# Nanobody variants against the MPN domain of FN0909

The target is the MPN domain of UPF0758 protein FN0909 from Fusobacterium nucleatum subsp. nucleatum.

Target sequence: KISNKDILLKYLRNKIGYEEIEKFYVIYLSSSNEVIEFEENSVGTLDRSSVYPREIYKKVINLNAKSIILAHNHPSDNITPSKSDIELTNEIAKGLKNFGALLIEHIIITKNSYFSFLEEGLI

Starting nanobody, numbered sequentially: EVQLLESGGGEVQPGGSLRLSCAASGFTFSSYLMSWYRQAPGKQREWVSHIYRSGSTQYAESVKGRFTISRDNAKNTLYLQMSSLRAEDTAVYYCARLGKGGDPEDAVWGQGTLVTVKP

Here is the predicted structure of the unmutated complex.
């Protein structure tokens, strides 16, 4: 169960914080904030067409997820989001809202630090 | 009413420095991502720098190492310290409050302040 940010950050750092290539992940959550599924959604850059929001939406519906968390790592240790990171996040958030689900967080994680879209007011 | 008022522009020699200010009013300044953009004559408006709520900063490659964005939340003021100015930095500089998603299409813009770097 992911009940607060410190638990989420520890989980993400252990899972993906040391990855040598950029990877994109989706955490699907129940209405009680329990993890339904932790999915590696793409490998490589986020601005490529390898991330398909409609596939995320299908999975939210099929899993009966209430909300999702997005995460990805930056092997460079640079925690700031790219333009593509921001655009993708906004697209996914809009799509989820249209059918009653929520994007509640997007974390960029590195071995030493993190960037939270929620804390920065981007979500 | 949300207002952003830039100041500090002017003429400068190559290699010189300027400090731009943006006085903000009508909103909770500390809660927003603030940015500088610029537009050279005949060009599209381009991103220069972001400063996030946390104080984390981000810069366009063309200005990295020469420009420093900062904010003073107590004074509701955004700053851009520009150093080692070049002719290609000549532009109208705009203060922007970006919307919740960080999208410039939702931004509130100031009227701009002109920076001219003499050839």

Every structure and effect described here comes from computational prediction, and none has been measured.

## The CDR3 and CDR2 loops

The first variant carries D103->H, at a binder CDR3 residue with no stable target contact. Predicted binding is reduced, and the starting design remains the parent sequence. The model cannot place the variant with confidence, a result the contacts do not explain.

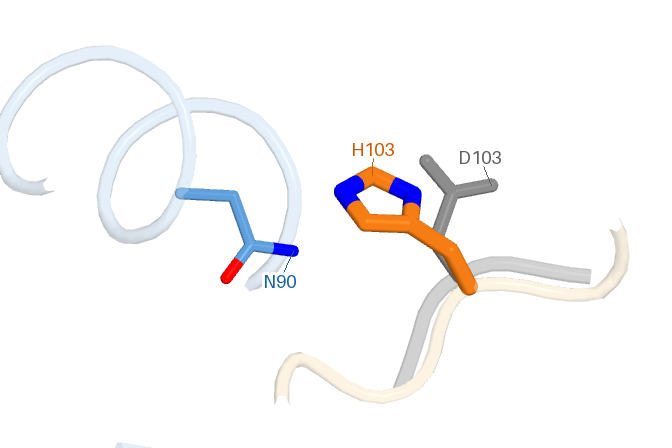
D103->H is shown near target N90, with the old side chain gray, the new one orange and the target blue. Here and below, any dashes link polar atoms that lie close in one sampled model; a bond that most other predictions lack is treated as absent in the text.

Y52->F/Q58->M alters two CDR2 residues: Y52 rests against target P81 and F115, while Q58 touches target T80 and hydrogen bonds to the P81 backbone. The pair is inferior by the score and is dropped. No reliable complex emerges. Both substitutions remove polar groups, and either could be responsible.

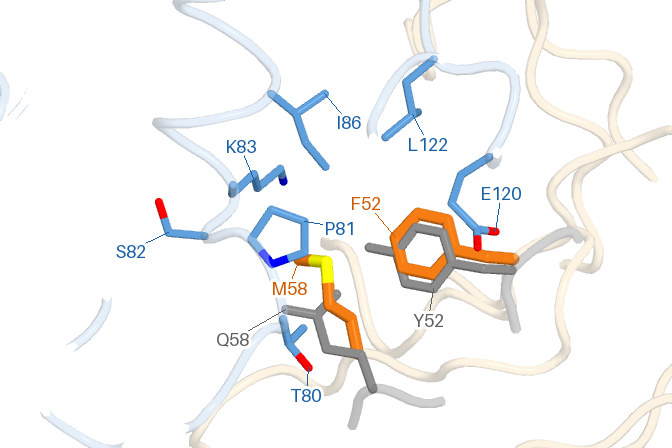
Y52->F/Q58->M is shown with target T80, P81, S82, K83, I86, E120 and L122.

R53->I replaces an arginine that lies against target E120 and G121 and hydrogen bonds to E120 through its own backbone. Predicted binding is improved, and this variant becomes the parent sequence. Isoleucine keeps the bond and the E120 packing but gives up G121. A compact aliphatic group may fit here better than a long, flexible one, even though arginine's charge complements glutamate.

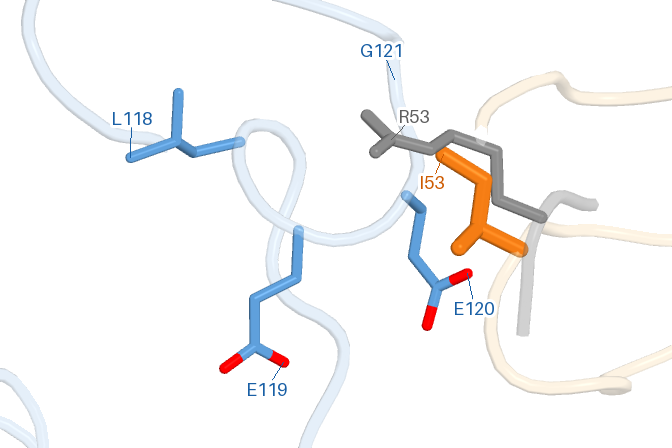
R53->I is shown with target L118, E119, E120 and G121.

I53->R/L98->I exchanges the isoleucine beside target E120 for arginine and alters a CDR3 leucine that has no lasting contact. The result is a predicted loss, so I53 stays. Arginine regains target G121, but binder Y52 loses its packing against E120, and I98 makes no stable contact. This agrees with a preference for I53, although L98->I may contribute.

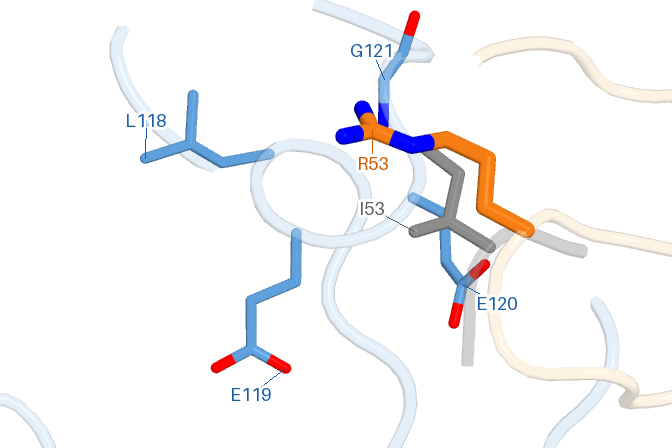
I53->R is shown with target L118, E119, E120 and G121.

In Q58->H/G102->L, the original glutamine engages target T80 and P81, and the glycine only grazes target L122. Predicted binding is reduced, and neither substitution is kept. H58 still touches T80 but lacks the P81 hydrogen bond. L102 reaches target I86 and L122, and binder K100 gains a bond to the target I123 backbone. The lost bond may outweigh these additions, though the two substitutions cannot be separated.

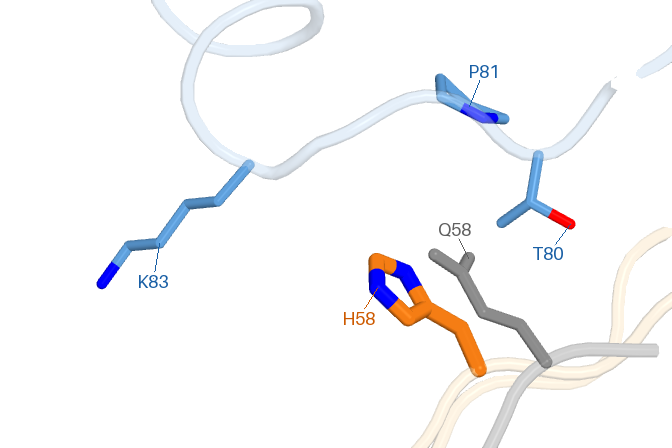
Q58->H is shown with target T80, P81 and K83.

Y52->F removes just the hydroxyl from a tyrosine that now contacts target P81, F115, E120 and L122. A large predicted loss follows, and Y52 is retained. The model finds no dependable binding arrangement, which suggests that the polar tip matters at this partly hydrophobic, partly charged patch.

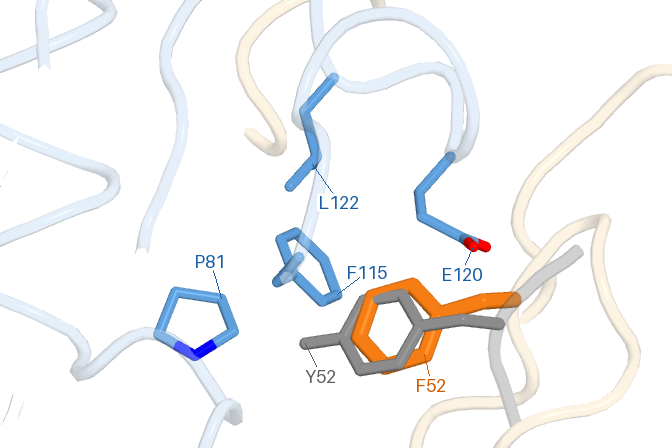
Y52->F is shown with target P81, F115, E120 and L122.

E105->D shortens a CDR3 side chain that has no persistent target contact. Predicted binding is essentially unchanged, and the parent sequence stands. Aspartate keeps the charge and likewise stays off the target, probably leaving the interface undisturbed.

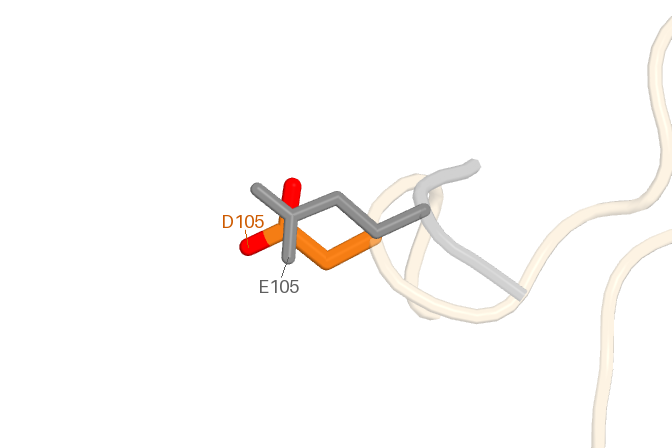
E105->D is shown with no target residue close enough to draw.

Y52->I/K100->S replaces the tyrosine on the target's P81 and F115 patch and a lysine lying against target I123. This variant is inferior by the score and is set aside. The binder shifts: I52 meets target I79, T80 and F115, while S100 only brushes target N90, L122 and I123. Binder W47 reaches target K83, binder H50 bonds to the P81 backbone, and Q58 moves its bond to the T80 backbone. These gains apparently fail to offset the losses, which include the hydrogen bonds from binder S54 to target E120.

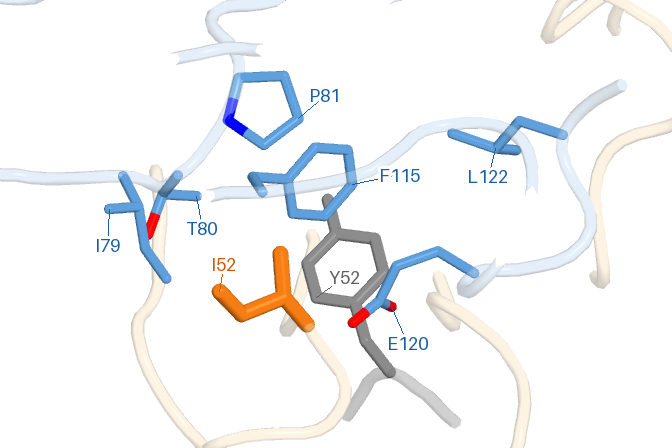
Y52->I is shown with target I79, T80, P81, F115, E120 and L122.

## CDR2 at target E120

S54->D changes a serine that hydrogen bonds to target E120 through both backbone and side chain. Predicted binding is sharply reduced, so serine stays. The complex becomes uncertain, plausibly because a hydrogen bond donor gives way to a carboxylate that repels the glutamate.

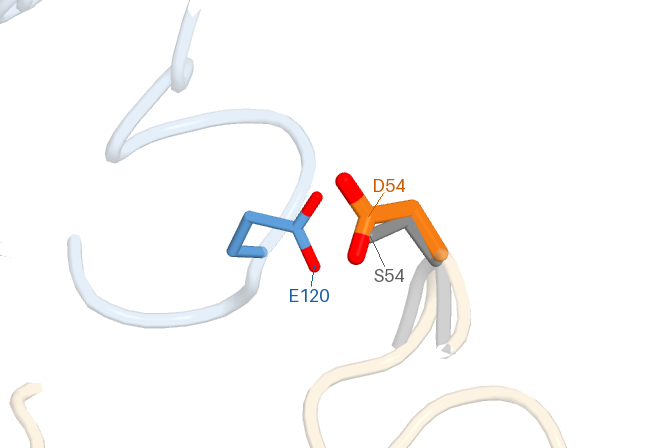
S54->D is laid onto the parent sequence's pose beside target E120.

I53->H puts an imidazole in place of the aliphatic group resting on target E120. By the score it is far inferior, and it is discarded. The binder has no trustworthy placement; a flat, polar ring may suit this space poorly.

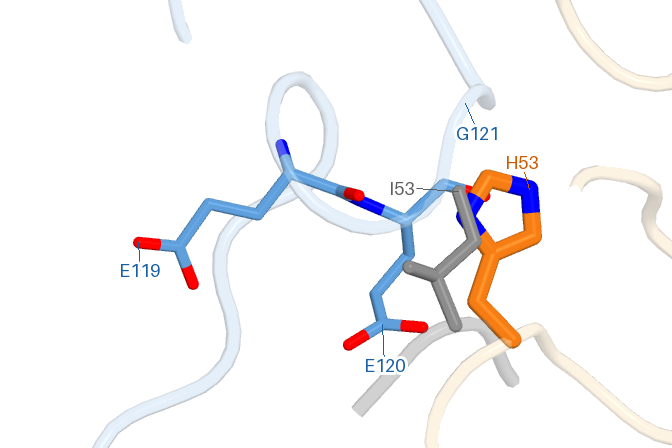
I53->H is shown with target E119, E120 and G121.

## The periphery and the surface around target F115

S31->G/D103->N changes one residue in CDR1 and one in CDR3, neither in steady contact with the target. The pair brings a predicted gain, and both substitutions enter the parent sequence. The new residues make no stable contacts either. An effect on loop shape or charge is possible, but neither substitution can be credited alone.

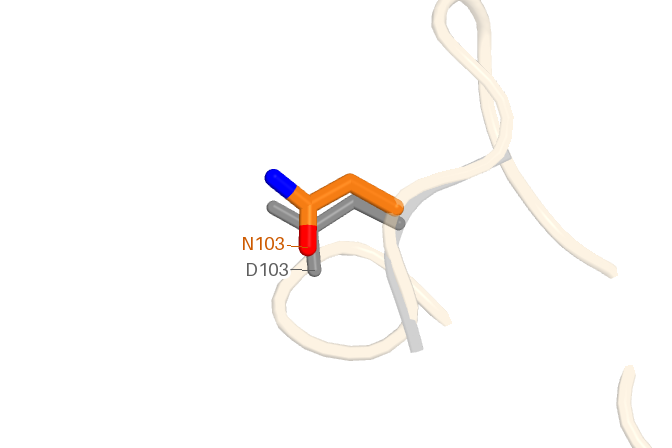
D103->N is shown with no target residue close enough to draw.

S56->I enlarges a CDR2 residue that only skims target I79. The variant is superior by the score, and I56 is carried forward. It packs against target I79 and F115, probably covering hydrophobic surface that the small, polar serine leaves exposed.

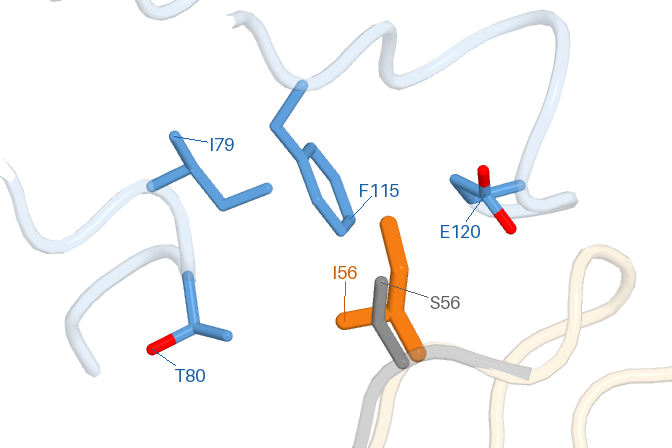
S56->I is shown with target I79, T80, F115 and E120.

Y52->R introduces a positive charge where tyrosine meets target P81, F115, E120 and L122. The predicted loss is large, and the parent sequence is kept. No convincing pose remains. Arginine could in principle pair with E120, but it seems a poor substitute for a ring among otherwise nonpolar neighbors.

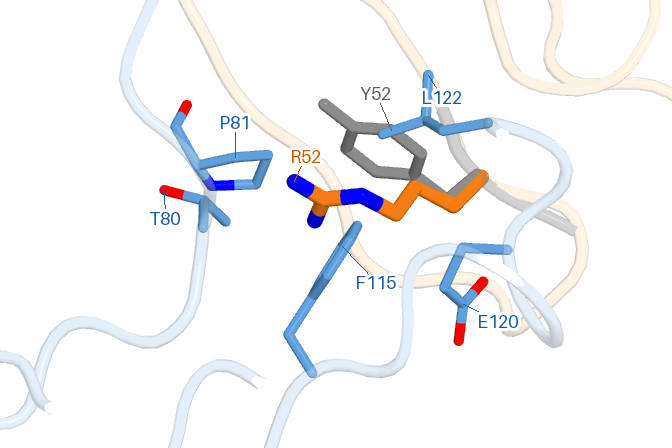
Y52->R is laid onto the parent sequence's pose with target T80, P81, F115, E120 and L122.

## The target's C-terminal segment

G99->Y adds a large ring at a CDR3 position in faint contact with target G121. Predicted binding is about the same, so glycine stays. Tyrosine also just grazes G121, suggesting that its bulk adds little to the interface.

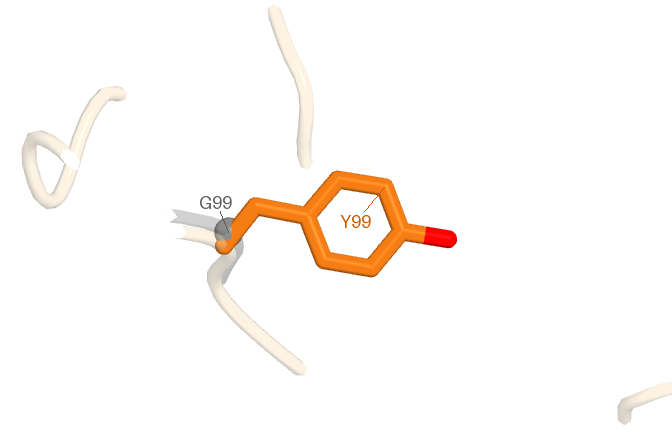
G99->Y is shown with no target residue close enough to draw.

S54->G removes the side chain that hydrogen bonds to target E120. Predicted binding is reduced, and the substitution is not adopted. The backbone bond survives, while binder I53 gains contact with target G121 and binder I56 with E120. This extra packing apparently cannot replace the hydroxyl's bond.

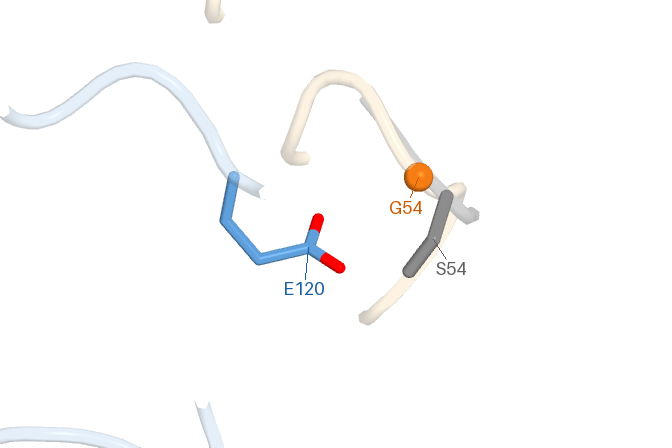
S54->G is shown with target E120.

Y52->A/G101->R removes the ring from the target's P81 and F115 patch and replaces a glycine whose backbone bonds to target N90 and the L122 backbone. The combination is far inferior by the score and is dropped. Its position on the target is uncertain. Lost aromatic packing, crowding by arginine, or both could account for this.

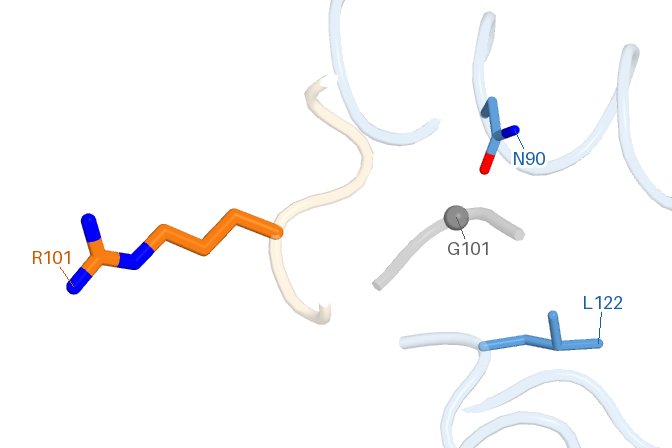
G101->R is laid onto the parent sequence's pose with target N90 and L122.

I53->Y substitutes an aromatic residue for the isoleucine against target E120. Predicted binding is greatly reduced, and isoleucine remains. Tyrosine keeps the backbone bond and E120 packing and adds target G121, so the contacts alone do not explain the loss. Together with arginine and histidine, it suggests that longer or ring-shaped polar side chains fit poorly here.

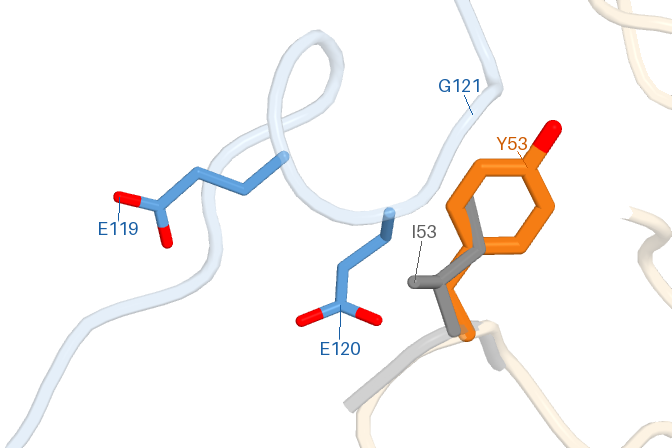
I53->Y is shown with target E119, E120 and G121.

S54->I trades the hydroxyl bonded to target E120 for a branched hydrocarbon. There is a large predicted loss, and S54 is kept. Only the backbone bond to E120 persists. Binder I56 gains target T80, but Y52 loses target L122, and binder G101 moves a backbone bond from L122 to target G121. Isoleucine may cost more than glycine because it both lacks the donor and displaces nearby contacts.

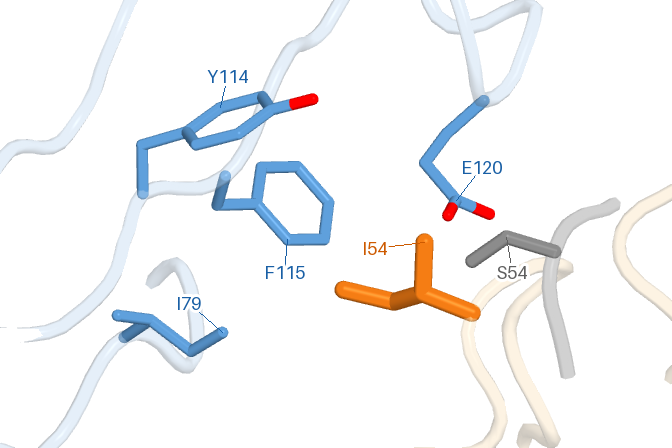
S54->I is shown with target I79, Y114, F115 and E120.

## The whole interface

The best design carries S31->G/R53->I/S56->I/D103->N. It is far superior to the start by the score, and its interface is predicted with confidence.

Final sequence: EVQLLESGGGEVQPGGSLRLSCAASGFTFSGYLMSWYRQAPGKQREWVSHIYISGITQYAESVKGRFTISRDNAKNTLYLQMSSLRAEDTAVYYCARLGKGGNPEDAVWGQGTLVTVKP

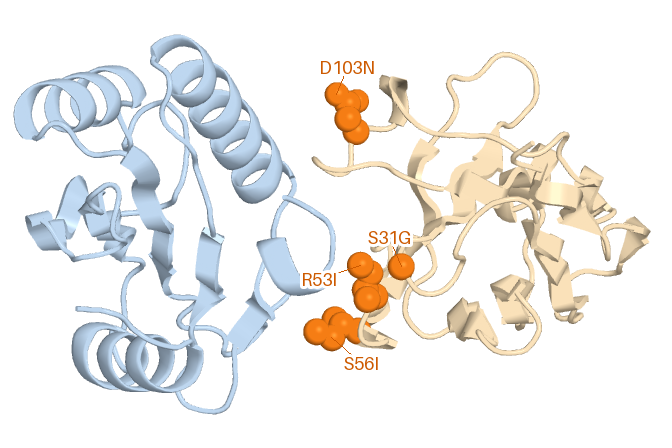
The final complex is shown with the target pale blue, the binder pale orange and the side chains that differ from the start as orange spheres.

The predictions favor a binder whose CDR2 combines hydrophobic packing with specific hydrogen bonds. They prefer tyrosine at 52 against target P81, F115, E120 and L122, a compact aliphatic residue at 53, a small hydroxyl donor at 54 for target E120, and a hydrophobic side chain at 56 over target I79 and F115. Binder Q58 bonds to the target P81 backbone, while in CDR3, K100 rests on target I123 and the G101 backbone bonds to target N90 and L122. The case for keeping these three is less direct, since each is changed only alongside another substitution; G31 and N103 are likewise favored only as a pair.

The predictions disfavor replacing Y52, even with phenylalanine, placing arginine or a ring at 53, and putting an acidic, bulky or absent side chain at 54. Extra contacts elsewhere do not rescue the variants that give up a hydrogen bond to target E120 or P81.